The surface that the antibody covers on its target, a phage tail tube assembly chaperone from Limosilactobacillus, has two parts. One is a helical face where exposed greasy side chains sit beside charged ones, and the other is a flexible, strongly charged stretch near the C-terminus. Chaperones of this kind help phage tail proteins to assemble. Every structure and every effect described below was computed, by judging a predicted interface, and none has been tested by experiment.

Target sequence: MEIYVKLFDKKFNVNVTNKVFRETMLAQKAFAEMNNTAGKSDAEIFDTSIAANKQAVNYLKDTLKLTKKQTDALDNMDFDETMSTANYVCYRAMGMSDEQIEAEKEKVAEDPKK

Starting antibody, VH and VL: VH: QVKLVQSGAEVKKPGASVKVSCKASGYTFTKYDMAWVRQAPGQGLEWIGEIDPKSGKTNYAQKFQGRATMTADTSTSTVYMELSSLRSEDTAVYYCARVNSQINALDVWGQGTTVTVSS VL: DIQMTQSPSSLSASVGDRVTITCQASQDIVENLNWYQQKPGKAPKLLIYYADLLQSGVPSRFSGSGSGTDYTFTISSLQPEDIATYYCQQMLFRPHTFGGGTKVEIK

Structure prediction before any mutation:
Amino acid sequence: MEIYVKLFDKKFNVNVTNKVFRETMLAQKAFAEMNNTAGKSDAEIFDTSIAANKQAVNYLKDTLKLTKKQTDALDNMDFDETMSTANYVCYRAMGMSDEQIEAEKEKVAEDPKK
Amino acid sequence: QVKLVQSGAEVKKPGASVKVSCKASGYTFTKYDMAWVRQAPGQGLEWIGEIDPKSGKTNYAQKFQGRATMTADTSTSTVYMELSSLRSEDTAVYYCARVNSQINALDVWGQGTTVTVSS
Amino acid sequence: DIQMTQSPSSLSASVGDRVTITCQASQDIVENLNWYQQKPGKAPKLLIYYADLLQSGVPSRFSGSGSGTDYTFTISSLQPEDIATYYCQQMLFRPHTFGGGTKVEIK
């Protein structure tokens, strides 16, 4: 399948093999753990965020078949944008359309604090 | 105080239909899908299906396709599950449960609605 | 449909015992497995999600493990309030099937 990735302003050809599917599911687990902060200490929250970010970077590298230049560029990119991009690629690899992804993002988004 | 409150017990004859309601409170209704699960007396849990309350999109287990109908009313934060052509084996407790897509689990459950189908 | 085979169907143990329940999926569910506790006359309660992640407010004596098709739920030291039926559930593929349940009783 062809996926437009805004972070790189580029289209990538993604072949959803069994390996990519399993990696997609495990990335989703890592994001769930990071996002569920109830009962965790500050140290635990930091550790799970670091692990989830590492998982997101590796997932993007492997799934999009990033060049070394593109992979190195990730080190200088925004944390939240990187995580959002990884989640987007996960949803596309699961077969979701952009419309379905927008609906799902509304389910996970919290109201802004004022 | 996320809460799911279901309608009361029902007694039905074979061939009739039943419609169970599930009223949500304490969270943004349209952000979570709702699943329906039943439990026959002395038996395990059986997944019936789910509804996205914003779009009305449903997914049913094959066993219930054509007999179960789920709807949502966003103005009252209420989900409905209707089961038609009732048989004695449809006697069960029917639960609604909130789907938390962030953790991929049923994280809040209604109290259950007993449906008895007797001849 | 994915079949979820849960073992044992029932068990009886003493307070303080370690209790182990297993759940086997008919195909790889990639840790998309939940554990629920149902006390008599009550609705089920989520204990564990994603095979090994503990839900908020759940005591630390409850744990899960596993990957692929084989998953385990453990109560490290059984308490009187843990008398319940426990269910696994996969949520990777629809229908989101449950295991047959394990009834846990005190000797």

Residues are numbered sequentially along each chain shown; H: and L: mark the antibody's heavy and light chains, and residues without a prefix belong to the target. In the starting model, the light chain covered the helical face. L:V30 lay against R22, M25 and L26, L:L92 and L:F93 against F21, and L:E31 and L:D52 formed salt bridges with K29. The heavy chain covered the C-terminal stretch, where H:D33 and H:D52 paired with K107 and H:K54 with E106. The mutations of each step were made together on the template, the best design so far, which was replaced only when a step was predicted to improve on it.

The first step combined H:Q102K, L:F93G and L:R94L, and is predicted to be strongly deleterious; the template stayed as it was. H:Q102, in CDR-H3, had hydrogen-bonded N35 and packed on V108, while L:F93, in CDR-L3, had packed on F21. L:R94 had no steady contact. The model no longer placed the variant reliably, perhaps because glycine left F21 without an aromatic partner, although the three changes cannot be separated.

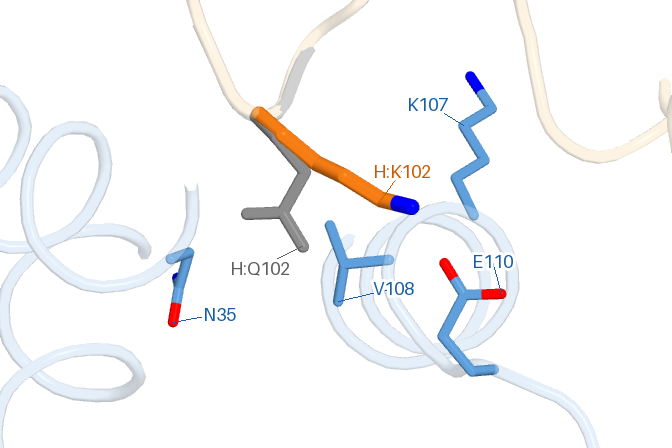
H:Q102K laid onto the earlier design's pose, near N35, K107, V108 and E110 (old side chain gray, new one orange, target residues blue). Here and below, any dashes link polar atoms that lie close in one sampled model; only those that persist from model to model count as bonds in the text.

H:S101T, H:Q102L and L:N32Q came next, and together are predicted to be neutral, so the template was kept. H:S101 lost its hydrogen bond to E104, and H:L102 gave up N35 and V108 for a marginal touch on A32. L:Q32, like the asparagine before it, only grazed M25. The polar contacts of the two CDR-H3 residues probably contributed little in this pose.

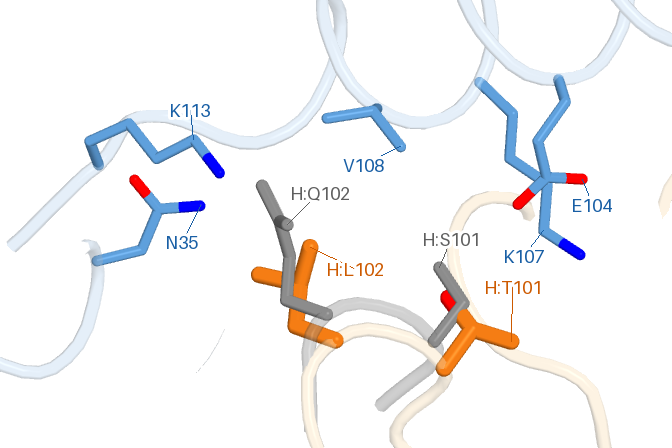
H:Q102L and H:S101T, with N35, E104, K107, V108 and K113.

The third step, L:V30E with L:Y49Q, is predicted to be strongly deleterious, and the template did not change. L:V30, in CDR-L1, had packed on R22, M25 and L26; L:Y49, a framework residue, had packed on N36 and hydrogen-bonded it. Neither replacement had a dependable position in the model. A likely contributor is the charge that glutamate brought to a largely greasy contact.

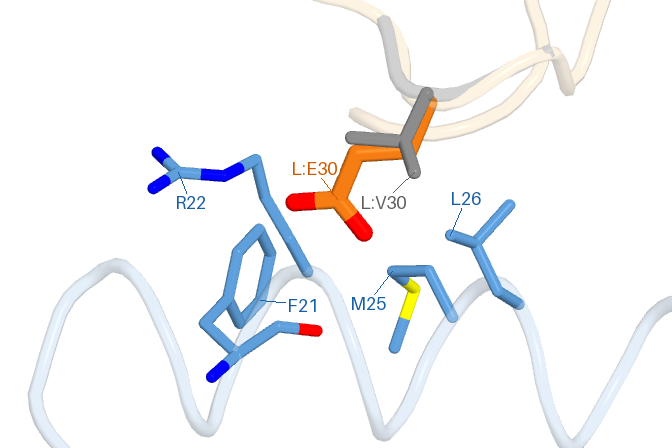
L:V30E laid onto the earlier design's pose, with F21, R22, M25 and L26.

With H:S101N, H:I103F and L:N32D, the prediction was again strongly deleterious, and the template was retained. Before the change, H:S101 hydrogen-bonded E104, H:I103 lightly touched A32 and N36, and L:N32 brushed M25. No trustworthy interface was modelled afterwards. These modest contacts do not explain so large a loss, and the responsible mutation cannot be identified.

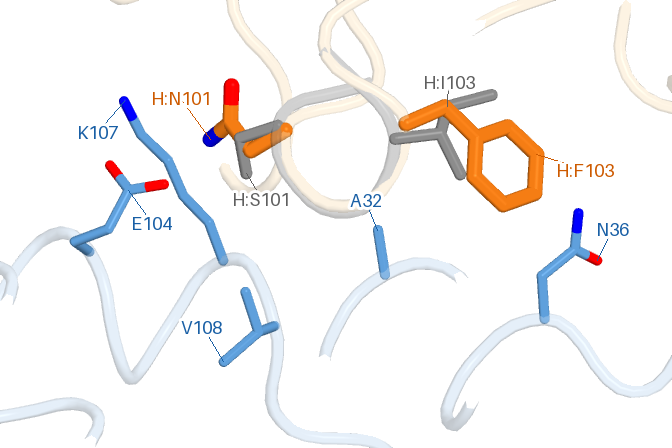
H:S101N and H:I103F laid onto the earlier design's pose, with A32, N36, E104, K107 and V108.

H:Q102L then returned, this time paired with L:F93G. The pair is predicted to be strongly deleterious, leaving the template in place. H:Q102L had already been tolerated alongside two other mutations, so suspicion falls on L:F93G, which removed the ring packed on F21. The inference is strong but not conclusive, since L:F93G was never modelled alone.

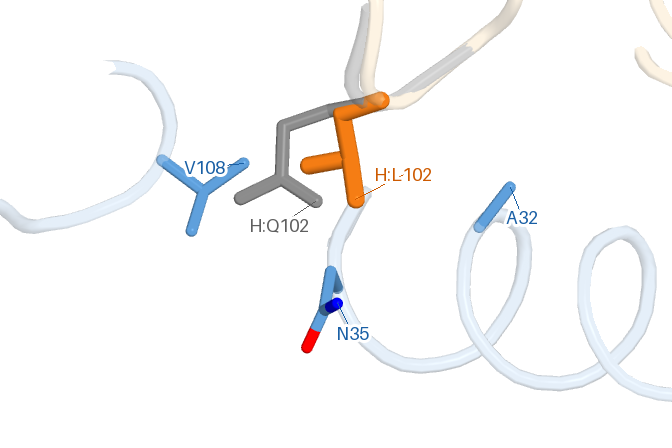
H:Q102L laid onto the earlier design's pose, with A32, N35 and V108.

Next came H:Y32F and L:S56Y, a pair predicted to be beneficial, and both were carried into the template. L:S56, in CDR-L2, had only grazed A38, whereas L:Y56 packed on A38 and G39. H:Y32, in CDR-H1, had no steady contact, and H:F32 gained only a faint one with E110. The larger aromatic side chain at L:56 plausibly accounts for much of the gain, even though L:Y49 lost its packing on N36.

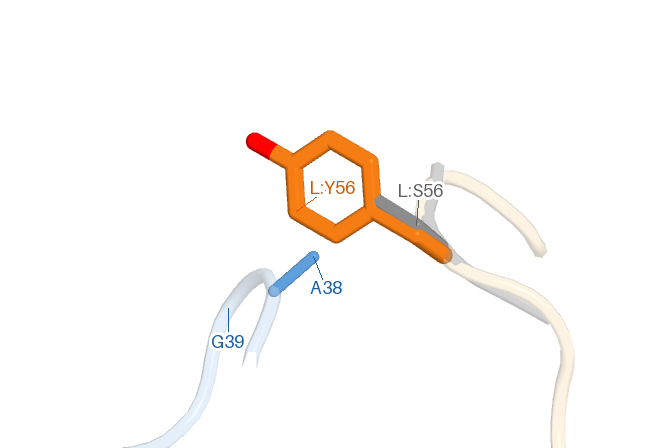
L:S56Y beside A38 and G39.

H:Y27I, H:F32I and H:S101P are predicted to be beneficial as a set, and all three entered the template. H:P101 exchanged the hydrogen bond to E104 for packing on K107, V108 and A109. H:I27 and H:I32 made only light contacts, with E110 and with V108 and A109 respectively. Around them, H:K31 formed a backbone-backbone hydrogen bond with V108, H:N100 packed on A109, and the side chain of H:Q102 hydrogen-bonded the backbone of A109. Proline's rigidity may have helped CDR-H3 to settle against this stretch, but no variant isolated it.

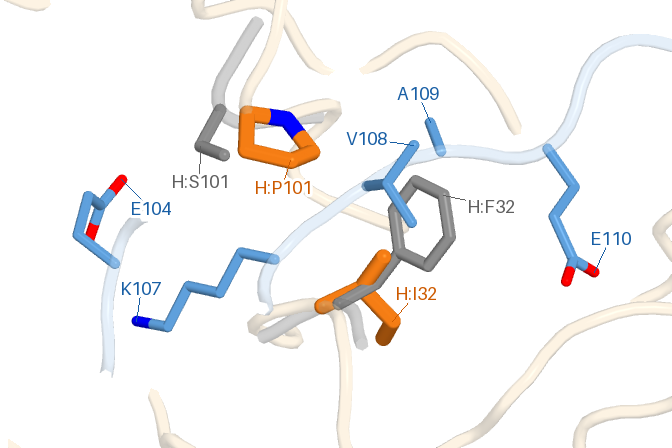
H:S101P and H:F32I, with E104, K107, V108, A109 and E110.

The combination of H:G26L, H:T28E and H:D52E is predicted to be neutral and was not carried forward. H:L26 found no steady contact, as was true of the glycine. H:E52 preserved the salt bridge with K107 and also packed on it. H:E28 gained packing and a hydrogen bond to the backbone of E110, but placed one negative charge near another, which may have offset the gain.

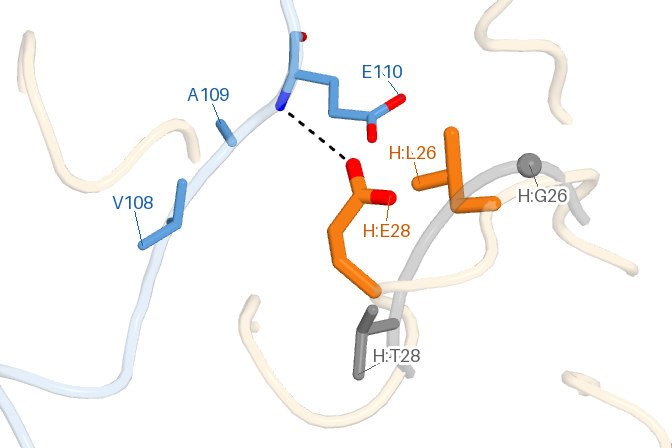
H:T28E and H:G26L, near V108, A109 and E110.

H:R98L, H:N100S and L:Y49L followed and are predicted to be strongly deleterious, so the template stood. H:R98 and H:N100 had both packed on A109, and L:Y49 had hydrogen-bonded N36. The variant had no reliable pose. Both CDR-H3 replacements were smaller, which may have weakened the contact with A109, but the share of each mutation is unknown.

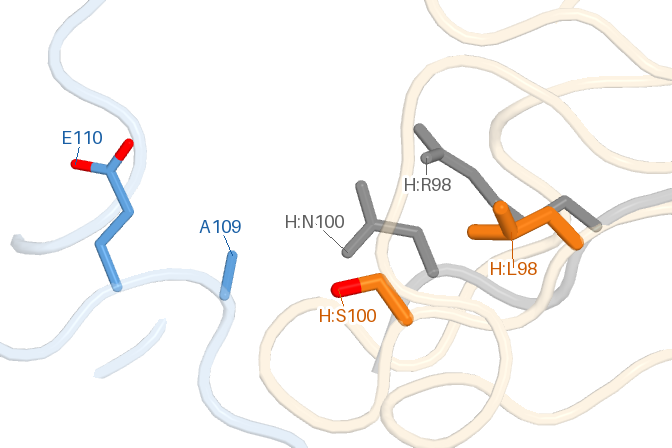
H:R98L and H:N100S, with A109 and E110.

H:I27T, L:N32W and L:Y49M are together predicted to be beneficial, and the template took up all three. L:W32 packed on M25 and Q28 and hydrogen-bonded the backbone of M25, where asparagine had merely touched it. H:T27 gained a hydrogen bond to E110. L:M49, by contrast, lost the hydrogen bond to N36 and kept only a slight contact. H:Q1 and H:V2 also formed backbone-backbone hydrogen bonds with K114 and P112. The broad aromatic surface of tryptophan suits M25 and is a plausible source of the improvement.

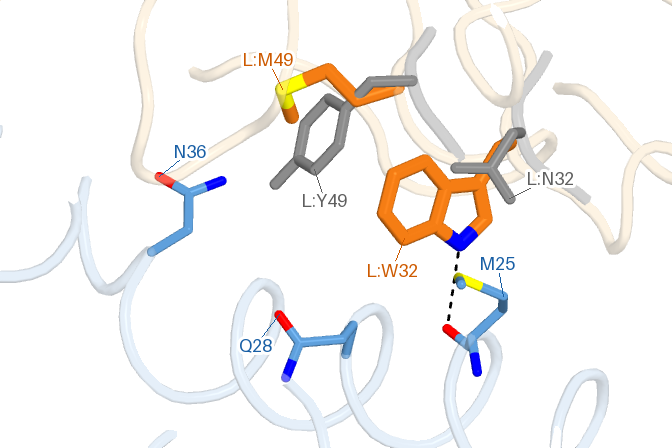
L:N32W and L:Y49M, with M25, Q28 and N36.

H:K31V and H:R98W are predicted to be deleterious, though less severely than many earlier combinations, and the template was unchanged. H:V31 packed on K107 and E110 but lost the backbone pairing with V108. H:W98 packed on P112 instead of A109 and lost the hydrogen bond to the backbone of E110. The contacts of H:Q1, H:T27 and H:T28 with the target's tail disappeared too. Removing two positive charges beside an acidic stretch probably did harm.

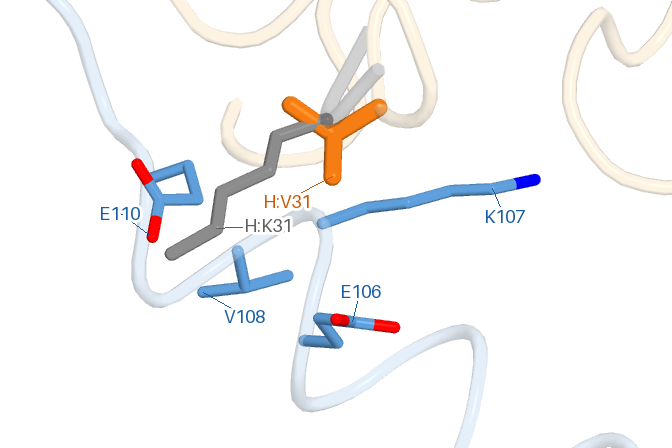
H:K31V, with E106, K107, V108 and E110.

H:I32K, L:V30I and L:Y50W are predicted to be strongly deleterious in combination, and the template was kept. H:I32 had packed on A109, L:V30 on R22, M25 and L26, and L:Y50 on K29 and A32, with a hydrogen bond from its backbone to K29. No firm pose remained. The lysine put a positive charge where a greasy side chain had met A109, a possible cause among three.

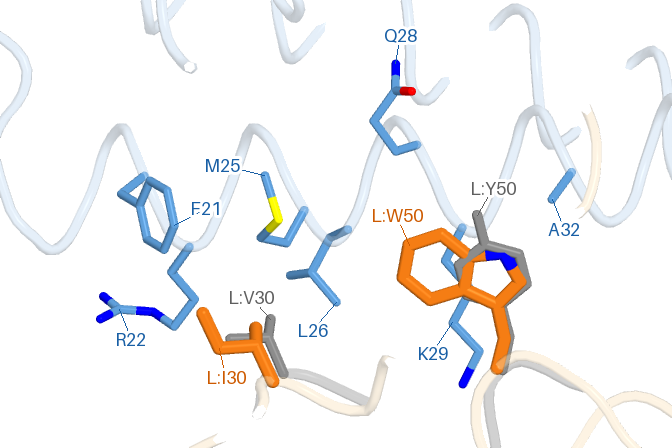
L:Y50W and L:V30I, with F21, R22, M25, L26, Q28, K29 and A32.

The step with H:T28I, H:D33V and L:Y56Q is also predicted to be strongly deleterious, and the template was not altered. H:V33 lost the salt bridge with K107, H:I28 lost its hydrogen bonds to E110, and L:Q56 kept A38 but not G39. A new salt bridge between H:R98 and D111 did not make up for this. An uncharged valine facing K107 is a reasonable partial explanation.

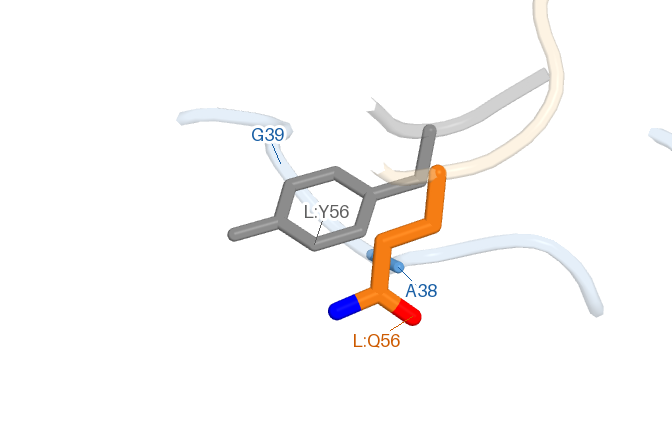
L:Y56Q beside A38 and G39.

H:D33S, H:V108A and L:D28S are predicted to be deleterious, so the template remained. H:S33 again lost the salt bridge with K107, and H:A108 no longer packed on P112. L:D28 had barely touched R22, and L:S28 did not reach the target. The hydrogen bonds of H:Q1 and H:V2 also vanished. The missing charge at H:33 fits the previous step, although neither step isolates it.

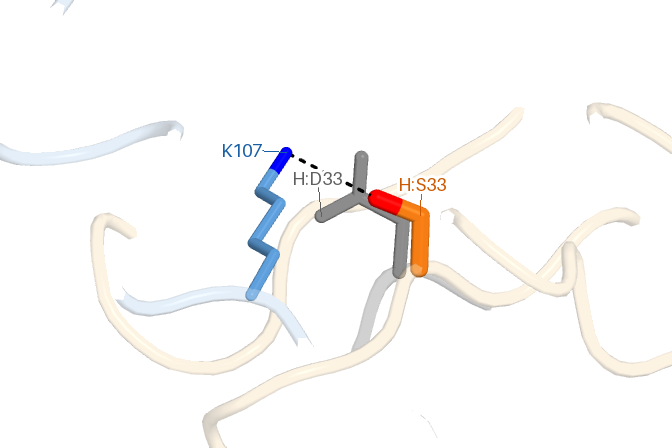
H:D33S beside K107.

For H:K54G, H:N100H and L:Y56S the prediction was strongly deleterious, and the template was kept. H:K54 had paired with E106, H:N100 had packed on A109, and L:Y56 had covered A38 and G39. The variant could not be placed with confidence. Glycine cannot supply the charge that met E106, which may be part of the cause.

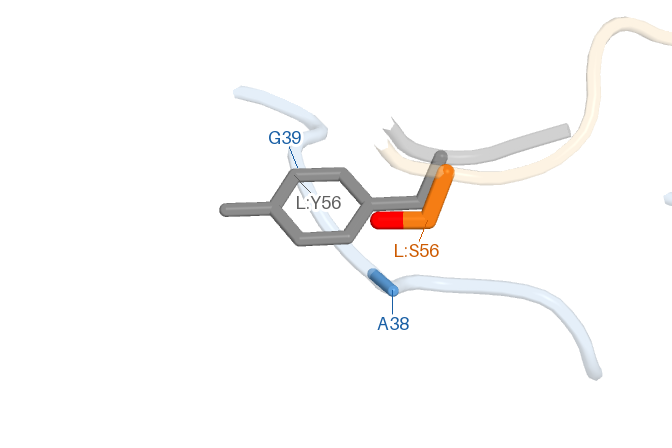
L:Y56S laid onto the earlier design's pose, with A38 and G39.

H:T27N, H:V108I and L:Y50M are likewise predicted to be strongly deleterious, and none was adopted. L:M50 kept its backbone hydrogen bond and its packing on K29, but lost A32. H:I108 still packed on P112, while H:N27 bonded E110 through its backbone instead of its side chain. The backbone hydrogen bonds of H:V2 with P112 and H:K31 with V108 were lost. The contacts account only partly for a drop of this size.

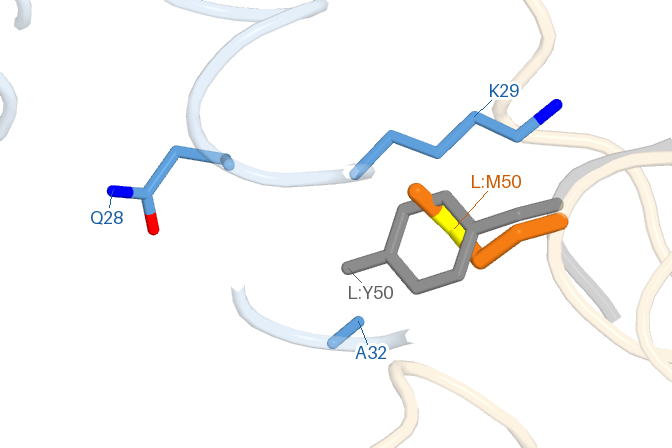
L:Y50M, with Q28, K29 and A32.

The best design was therefore the template formed by H:I27T, L:N32W and L:Y49M. Relative to the start it carried H:Y27T, H:Y32I, H:S101P, L:N32W, L:Y49M and L:S56Y, and it is predicted to be strongly beneficial overall.

Final antibody, VH and VL: VH: QVKLVQSGAEVKKPGASVKVSCKASGTTFTKIDMAWVRQAPGQGLEWIGEIDPKSGKTNYAQKFQGRATMTADTSTSTVYMELSSLRSEDTAVYYCARVNPQINALDVWGQGTTVTVSS VL: DIQMTQSPSSLSASVGDRVTITCQASQDIVEWLNWYQQKPGKAPKLLIMYADLLQYGVPSRFSGSGSGTDYTFTISSLQPEDIATYYCQQMLFRPHTFGGGTKVEIK

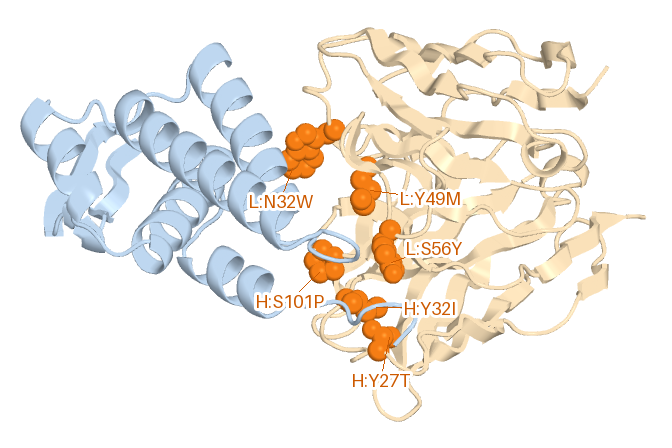
The whole final complex, with the target pale blue, the binder pale orange, and the side chains that differ from the start as orange spheres.

Taken together, the predictions favored a light chain that met the helical face with greasy and aromatic side chains. Phenylalanine at L:93 against F21 had the clearest support. Tryptophan at L:32 against M25 and tyrosine at L:56 over A38 and G39 both arrived in beneficial steps. Valine at L:30 and tyrosine at L:50 were best left alone, since every combination that changed them failed, although other mutations were always present. L:E31 and L:D52 supplied the negative charges for K29 and were never varied.

On the C-terminal stretch, the predictions favored matched charge. An acid at H:33 and H:52 faced K107, with aspartate or glutamate both acceptable at H:52, and H:K54 faced E106. H:R98 and H:N100 appeared worth keeping beside A109, and proline at H:101 and a greasy residue at H:32 accompanied the improved packing there. The changes to avoid were those that removed the charge facing K107, stripped the ring from L:93, or put a charge into a greasy contact. Except at L:93, where the comparison is closer, these lessons rest on mutations made together and remain provisional.